Tracing substitutions in a minibinder against RecO

The starting design was a 68-residue minibinder that laid two helices against a largely helical surface of the DNA repair protein RecO from the Patescibacteria group. The structures described here were computed rather than measured, as was every judgment that a change strengthened, weakened or maintained binding.

The target sequence, possibly a single domain of the protein: MKKSLKTEALVLKKKYLLGKNLLLTLFTQNYGKITVLAYGIKNIKSRRLSHIETSNLIIALIEKKAGRYYLKETQLISAFSLIKKEALKLKFLYFFLFILDRILPENQKEEKAYLITKKFLIDLSCDDNFNSNKFFKYQNKILMILGYLQKKLKEKNLSLFIEELIDEKIPPFLKV

The starting binder: SEEEEFLKEIFALLLKLLAIIQRLKDSGSTDSADIQSLFSEAAKAEEDGDIEGIRKVVERAEEIAARQ

Structure prediction before any mutation:
């Protein structure tokens, strides 16, 4: 049986599969982190492809069929273009998405974490004085909301905590 | 719930403000300090739960953009 889902979502990552398929990891407002298949993506100049770039905020129409999610339609809400004009802001962006992808549970609604993520993206876009202290404040808040952390940690201890939590070293090029 | 609707409205206003700020920065016609002031005022209003304050900032931003 088919089920149609419509939700606001943040594109966390995308992966090109062999053939004509694109695999998207979405952080959805209503359904948590889910993986969706975009079938028939052949033309990289397609307007659909520009909507689903990493970090874009979209409205997604998704079909659930036989236990799998298929992307049917998208509407772009924001590409957060201001972030992408500054190298330091871009590092904050990808560092945040990297962590988020690894710490979010699959298929579990995490609406408070979703709202804080949107706030982070808006602040990062619009605040000319955004700095590492603000970044780690958001990281502490996400970890506490998700239940990994009972009290906030300072930057050094927080980075070590995250690496232990995800069982991998944060790539140096993402570190702020 | 009433909390959910309140938060939805706040984020709708903040995303609208983001779109206007992007337009103002892309045009280059508005002083960057004035743009930062718009965002700072909206951020303070959001912190205080003052949705009317956010709405007034968006209205002011729209007026500035309309003059360009």
């Amino acid at each position: 049986m088919k089920k149609s889902l419509k939700t606001e979502a943040l594109v966390l990552k995308k992966k090109y599969l062999l053939g004509k398929n694109l695999l998207l990891t979405l952080f959805t407002q209503n359904y948590g982190k889910i993986t969706v298949l975009a079938y028939g993506i052949k033309n990289i100049k397609s307007r659909r492809l520009s909507h689903i770039e990493t970090s874009n905020l979209i409205i997604a129409l998704i079909e659930k069929k036989a236990g799998r999610y298929y992307l049917k339609e998208t509407q772009l809400i924001s590409a957060f273009s201001l972030i992408k004009k500054e190298a330091l802001k871009l590092k904050f962006l990808y560092f945040f998405l990297f962590i988020l992808d690894r710490i979010l549970p699959e298929n579990q609604k995490e609406e408070k974490a979703y709202l804080i993520t949107k706030k982070f993206l808006i602040d990062l876009s619009c605040d000319d004085n955004f700095n590492s202290n603000k970044f780690f404040k958001y990281q502490n808040k996400i970890l506490m909301i998700l239940g990994y952390l009972q009290k906030k940690l300072k930057e050094k201890n927080l980075s070590l905590f995250i690496e232990e939590l995800i069982d991998e070293k944060i790539p140096p090029f993402l570190k702020v | 719930s009433e909390e959910e609707e309140f938060l939805k409205e706040i984020f709708a206003l903040l995303l609208k403000l983001l779109a206007i700020i992007q337009r103002l920065k892309d045009s280059g016609s508005t002083d960057s300090a004035d743009i930062q002031s718009l965002f700072s005022e909206a951020a303070k209003a959001e912190e205080d739960g003052d949705i009317e304050g956010i709405r007034k900032v968006v209205e002011r931003a729209e007026e500035i953009a309309a003059r360009q």

The binder's first helix supplied most of the contact. Its F11, L15, L18 and I21 covered a mostly nonpolar patch that included target L57, F80, L115, I122 and C126. Farther along, binder Q22 and K25 met target L82, and binder K25 and D26 formed salt bridges with target D128 and K85, respectively. From the second helix, Q36 and F39 reached the region around target D127, while E46 paired with target K119. Each trial altered the best design so far, called the template.

Trial 1 made L18I/E46R. Binder L18 had rested against target F80 and C126, and E46 had formed the salt bridge with target K119. The variant was expected to be a much weaker binder, and the template stayed as it was. No reliable bound arrangement emerged. Placing arginine opposite a lysine could have turned attraction into repulsion, but this trial did not separate the two substitutions.

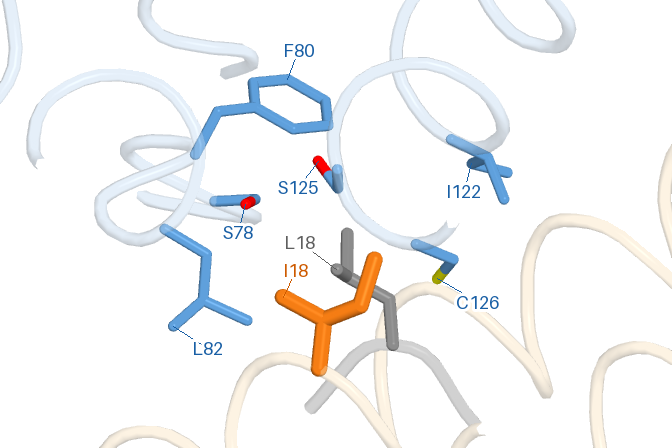
Binder L18I is shown near target F80, L82, I122 and C126, with the old side chain gray, the new one orange and target residues blue. These views use one predicted model apiece and draw its polar contacts as dashes; only those that persist from model to model count as bonds in the text.

Trial 2 replaced two aromatic residues through F11Q/F39K. Binder F11 had lain against target L115, K118, K119 and I122, and binder F39 against target D123, C126 and D127. This design was expected to be a stronger binder and became the template. Q11 hydrogen-bonded to the backbone of target L115 while still touching K118 and I122, and K39 kept contact with target C126 and formed a salt bridge with D128. Among other shifts, binder K8 gained a salt bridge with target E111, and binder K25 lost its own with D128. Both rings had sat among charged groups, where flexible side chains with polar tips plausibly fitted better, although neither substitution could be credited alone.

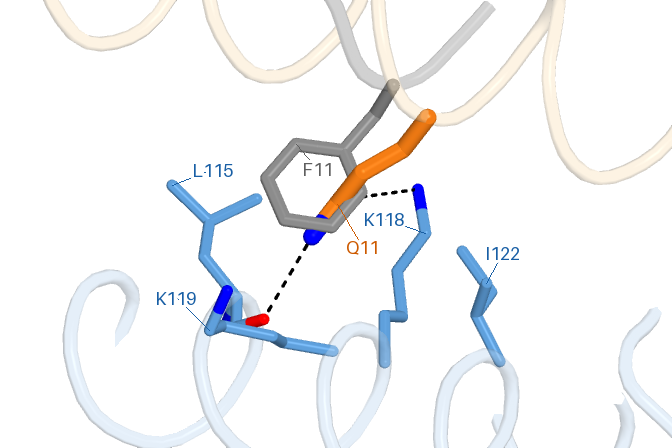
Binder F11Q is shown with target L115, K118, K119 and I122.

Trial 3 introduced K8Y/Q11W. Binder K8 had paired with target E111 and touched L115, whose backbone held the hydrogen bond from binder Q11. Much weaker binding was predicted, and the pair was dropped. The complex could not be modelled with confidence. Tryptophan may have been too bulky to take glutamine's place, though losing the salt bridge at position 8 was another possible cause.

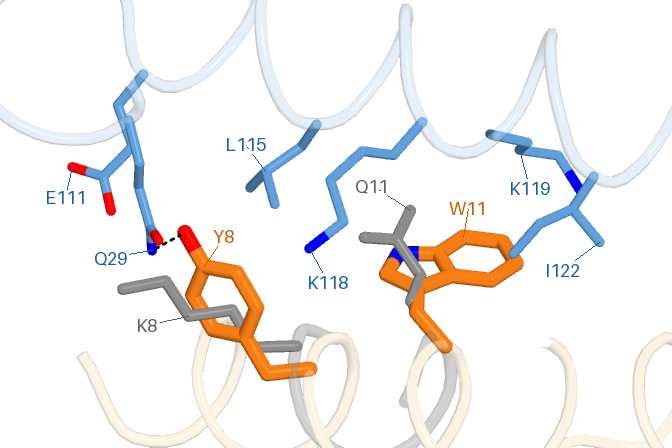
Binder K8Y and Q11W are shown with target Q29, E111, L115, K118 and I122.

In trial 4 the substitutions were E4G/Q11R. Binder E4 had touched target L115 near the similarly charged E111, and Q11 had sat among target L115, K118 and I122. The result was expected to be a far weaker binder than the template, and its placement was uncertain. Arginine would have brought positive charge close to target K118 and K119, while glycine tends to destabilize a helix. Either effect might have outweighed any relief from removing the acid at position 4.

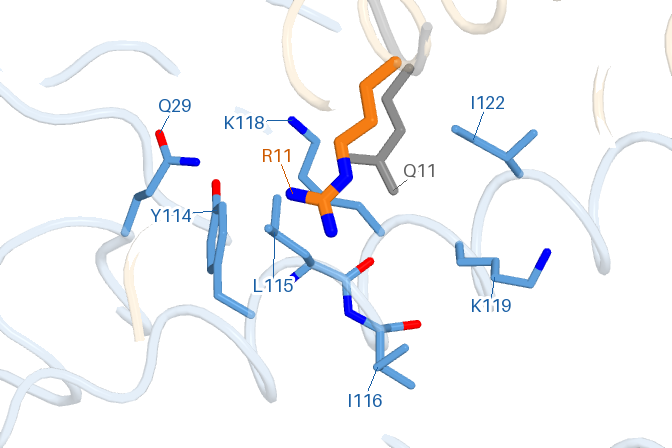
Binder Q11R is overlaid on the template's pose beside target L115, K118, K119 and I122.

Trial 5 combined L18I/G49D. In the template, binder L18 touched target I122, S125 and C126, while G49 lay in a binder loop with no lasting target contact. The prediction was for a stronger binder, so both substitutions were carried forward. I18 kept leucine's contacts and also reached target L82, whereas D49 found no consistent partner. The added nonpolar contact could have helped, as could a change in the loop's shape or charge. Since isoleucine was acceptable here, E46R became the likelier cause of the loss in trial 1.

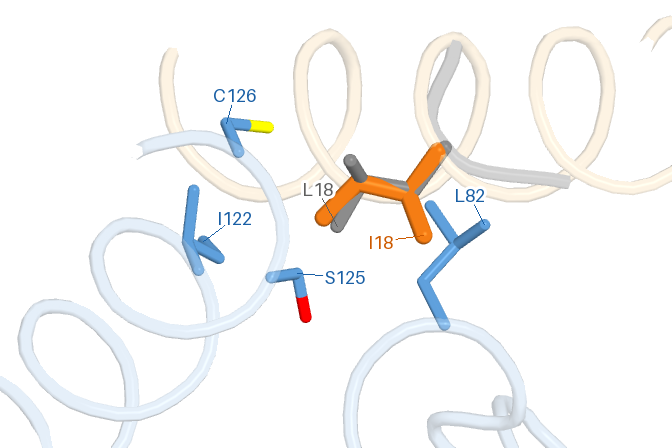
Binder L18I is shown with target L82, I122, S125 and C126.

Trial 6 tested Q11W/I18Q. Binder Q11 had bonded to the backbone of target L115, and I18 had nestled among target L82, I122, S125 and C126. A much weaker binder was expected, and the template was retained. There was no dependable structure to inspect. The recurrence of Q11W in a large loss cast suspicion on tryptophan, but putting an amide on the mostly nonpolar surface opposite position 18 could also have been costly.

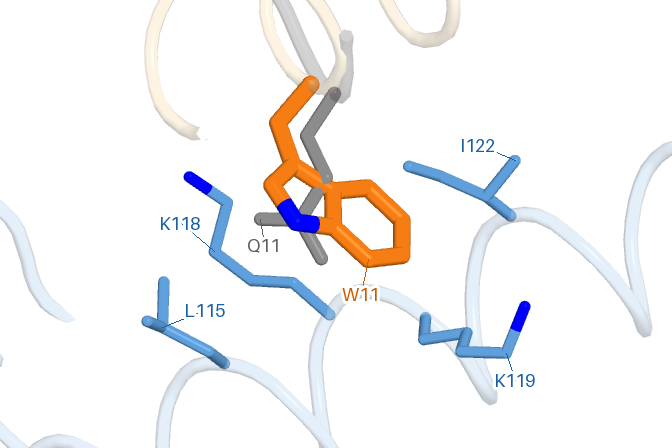
Binder Q11W is overlaid on the template's pose near target L115, K118, K119 and I122.

Trial 7 made L15D/Q22K. Binder L15 had leaned on target F80 and I122, while Q22 had touched target S81 and L82 and hydrogen-bonded to the L82 backbone. This variant was expected to bind far more weakly, and it had no convincing position on the target. Burying aspartate against nonpolar side chains strips water from its charge without supplying a partner, which offered a likely explanation. Lysine at position 22 might also have been repelled by nearby target K85.

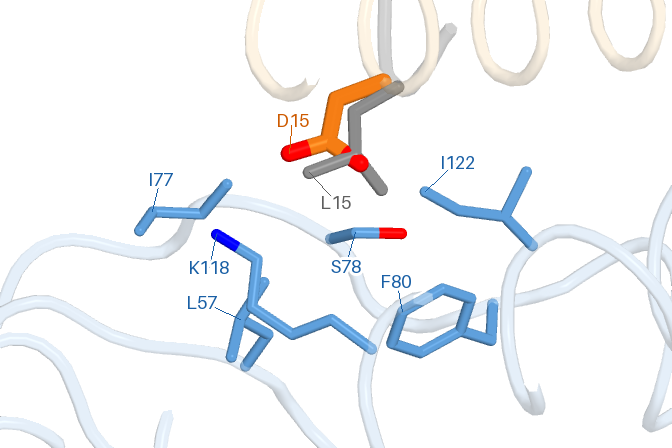
Binder L15D is overlaid on the template's pose among target L57, I77, F80 and I122.

Trial 8 changed the second helix with K39V/E46R. Binder K39 had touched target C126 and paired with D128, and binder E46 had paired with target K119. The design was expected to be a much weaker binder and was set aside. V39 only grazed target C126, and binder I18 lost contact with target L82. R46 found a salt bridge with target D123 but also came close to the positive charge of target K134. The new pairing apparently did not make up for that repulsion and the loss of the original salt bridges.

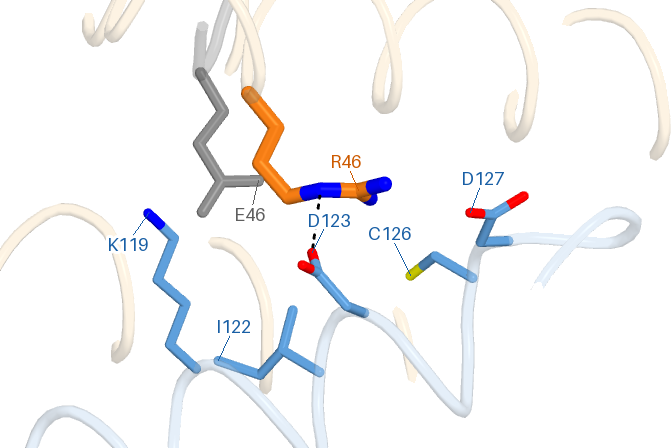
Binder E46R is shown with target K119, I122, D123 and D127.

Trial 9 brought in L15S/K25L. Binder L15 had covered target F80 and I122, whereas K25 had only brushed target L82. Predicted binding fell sharply, leaving the template unchanged, and the new contacts could not be established. Because K25 had made so little contact, the likelier cause was serine, which is too small and polar to replace leucine on that patch. This reading agreed with trial 7, although neither trial changed position 15 alone.

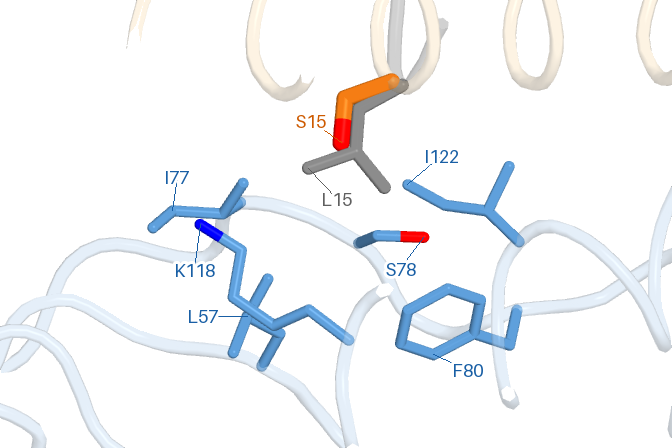
Binder L15S is overlaid on the template's pose among target L57, I77, F80 and I122.

Trial 10 was the single reversion I18L, at the binder position facing target L82, I122, S125 and C126. Binding was expected to stay about the same, and the template kept isoleucine. Leucine retained those contacts except for L82, which binder I21 also ceased to touch. Either aliphatic side chain therefore seemed adequate. By implication G49D may have contributed to the gain in trial 5, though the contacts there did not show how.

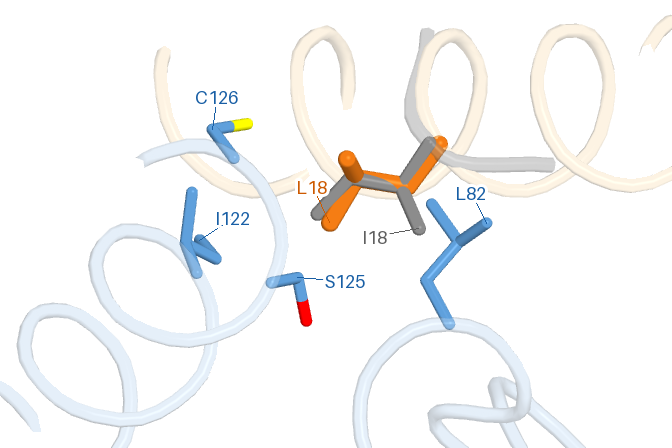
Binder I18L is shown with target L82, I122, S125 and C126.

Trial 11 added aromatic rings through K8Y/L14F. Binder K8 had formed a salt bridge with target E111 and touched L115, and binder L14 had met target I122. The variant was expected to be a comparable binder and was not adopted. Y8 hydrogen-bonded to target Q29 and E111 and lay against L115, while F14 stayed on target I122. Tyrosine's contacts may have compensated for the salt bridge, and its tolerance here pointed to Q11W as the main problem in trial 3.

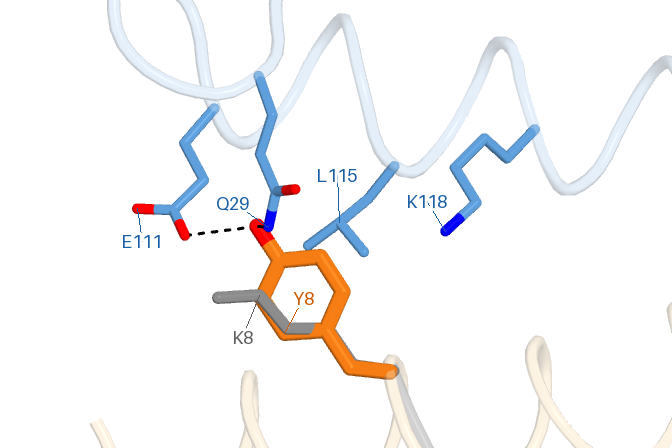
Binder K8Y is shown with target Q29, E111, L115 and K118.

Trial 12 made Q22M alone. The binder's glutamine had rested on target S81 and L82, with a hydrogen bond to the L82 backbone. The methionine variant was expected to be a weaker binder, so glutamine stayed. M22 touched the same target residues but lacked the hydrogen bond. Since the two side chains are similar in size, the comparison suggested that a polar interaction mattered at this site.

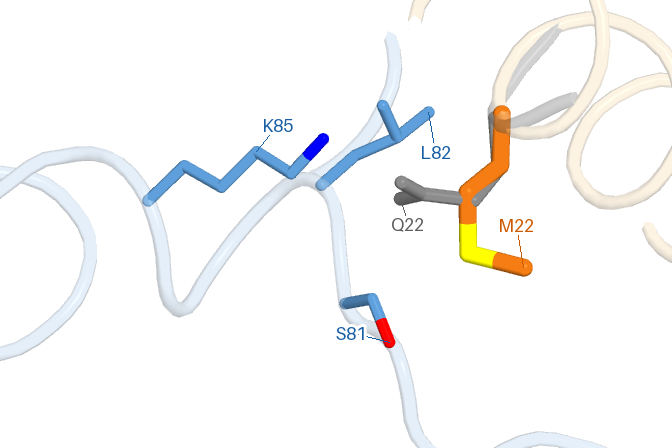
Binder Q22M is shown with target S81, L82 and K85.

Trial 13 paired I18L/E46D. Binder I18 had contacted target L82, I122, S125 and C126, and E46 had held its salt bridge with target K119. Little change in binding was predicted, and the template stood. D46 preserved the salt bridge despite its shorter reach. L18 touched only target I122 and S125, and binder Q22 no longer packed against target L82. The interface seemed able to absorb these small losses when the chemistry of both side chains was conserved.

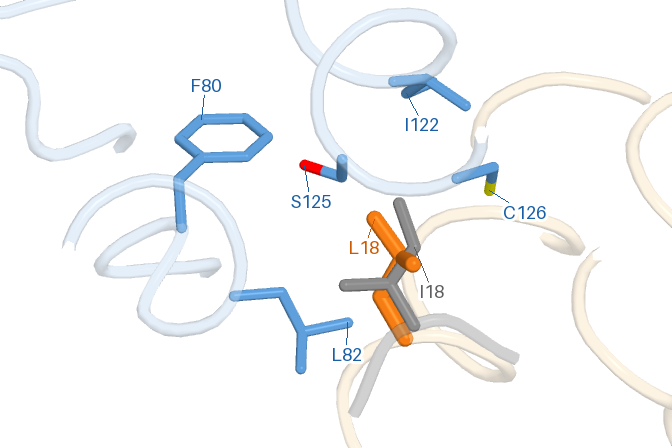
Binder I18L is shown with target F80, L82, I122, S125 and C126.

Trial 14 tested E46N, exchanging the binder's acidic partner for target K119 for a neutral amide. This variant was expected to be a stronger binder and became the new template. N46 made hydrogen bonds with target K119 involving the backbone of each residue, and it touched target I122. Binder A42 and A43 gained contact with target C126, although binder I18 lost target L82 and binder K39 approached the like-charged target K89. The second helix may have settled closer to the target. Shortening alone seemed an insufficient explanation, since the similarly sized aspartate had brought no gain alongside I18L.

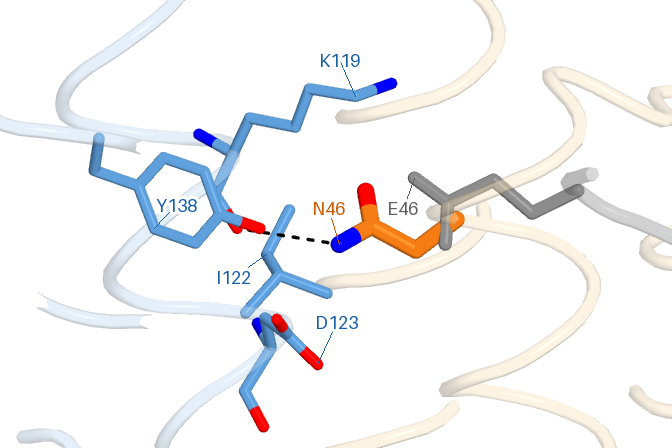
Binder E46N is shown with target K119, I122, D123 and Y138.

Trial 15 introduced Q22E/E47S. Binder Q22 had touched target S81 and L82 and bonded to the latter's backbone, while E47 had only skimmed target K119. The design was expected to bind about as well as the template, which was kept. E22 hydrogen-bonded to the side chain and backbone of target S81 and stayed against L82, and S47 remained marginal. Binder K8 gained packing against target E111, while binder I18 lost target S125. Unlike methionine, glutamate offered replacement hydrogen bonds, which probably explained its tolerance.

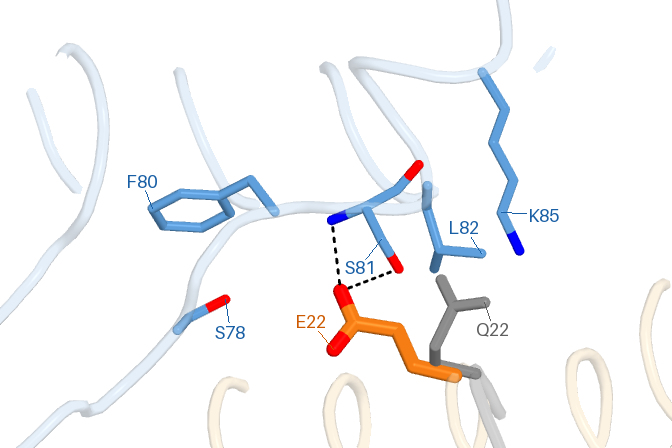
Binder Q22E is shown with target F80, S81, L82 and K85.

Trial 16 made E4M/Q22D. Binder E4 had lain on target L115 close to the negative E111, and Q22 had engaged target S81 and L82. Neither a stronger nor a weaker binder was expected, and the pair was not carried forward. M4 spread across target E111, K112 and L115, while D22 touched target L82 and formed a salt bridge with K85. Position 22 again appeared to accept a different polar partner. Removing the repulsion at position 4 brought no evident benefit, unless opposing effects cancelled.

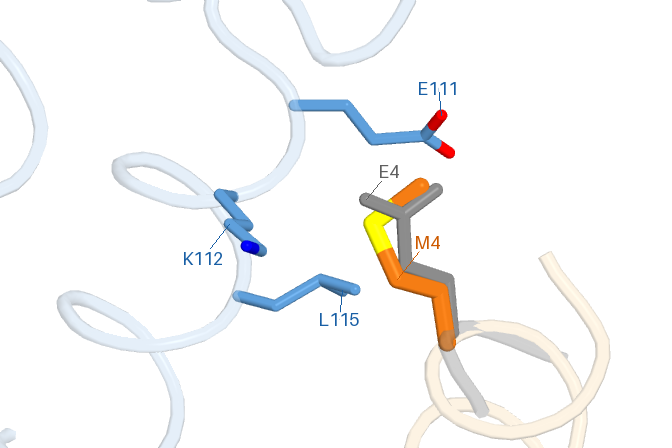
Binder E4M is shown with target E111, K112 and L115.

Trial 17 applied Q36K/A43Q. Binder Q36 had made only glancing contact with target D128, and A43 had sat against target C126 and D127. Expected binding was essentially unchanged, so the template remained. K36 had no persistent target contact, and Q43 hydrogen-bonded to target D127 but no longer touched C126. This looked like an even exchange of a small nonpolar contact for a polar one.

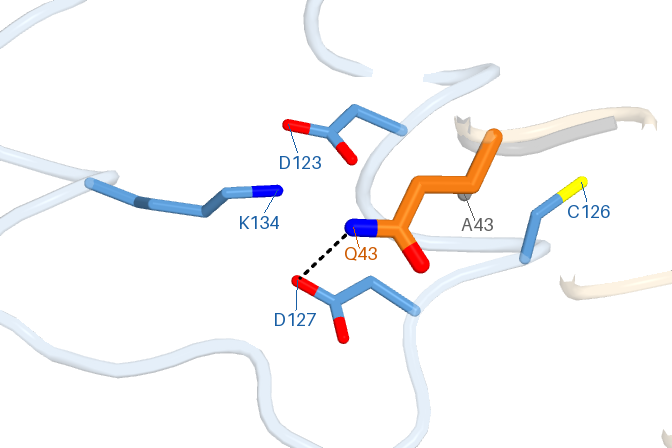
Binder A43Q is shown with target D123, C126, D127 and K134.

The best design overall came from trial 14 and carried F11Q/L18I/F39K/E46N/G49D. It was expected to be a much stronger binder than the starting design, and its interface was modelled with confidence. In that model, binder D49 formed a salt bridge with target K119, the former partner of binder E46.

The final binder: SEEEEFLKEIQALLLKLIAIIQRLKDSGSTDSADIQSLKSEAAKANEDDDIEGIRKVVERAEEIAARQ

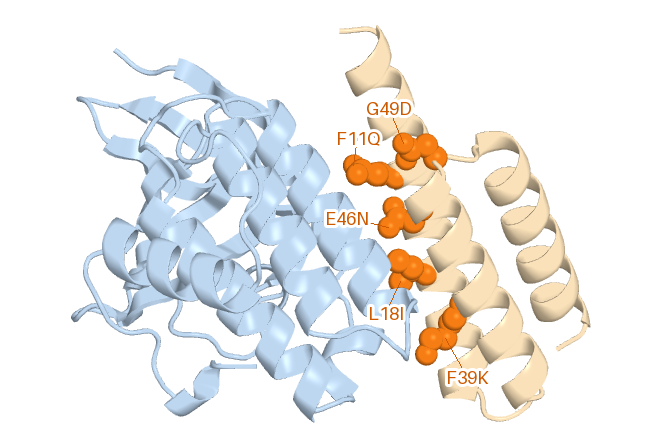
The whole final complex is shown with the target pale blue, the binder pale orange and the side chains that differ from the start as orange spheres.

Taken together, the predictions favored a nonpolar strip on the binder's first helix, with L14, L15 and isoleucine or leucine at position 18 covering target F80, I122 and C126. Around that strip they favored polar side chains with specific partners: glutamine at binder position 11 for the backbone of target L115, and glutamine or an acid at position 22 for target S81, L82 or K85. On the second helix and the adjoining loop, the preferred combination was lysine at 39 facing target D128, with asparagine at 46 and aspartate at 49 both engaging target K119. Binder positions 4, 8, 14, 36, 43 and 47 each accepted an alternative with little predicted effect.

The predictions disfavored methionine at binder position 22. They also argued against tryptophan or arginine at 11, aspartate or serine at 15, glutamine at 18, lysine at 22, valine at 39 and arginine at 46, although each of these was tried only alongside another substitution. The broad preference was to keep the target's nonpolar patch covered and to match the backbone and charged groups around it with hydrogen bonds or opposite charges.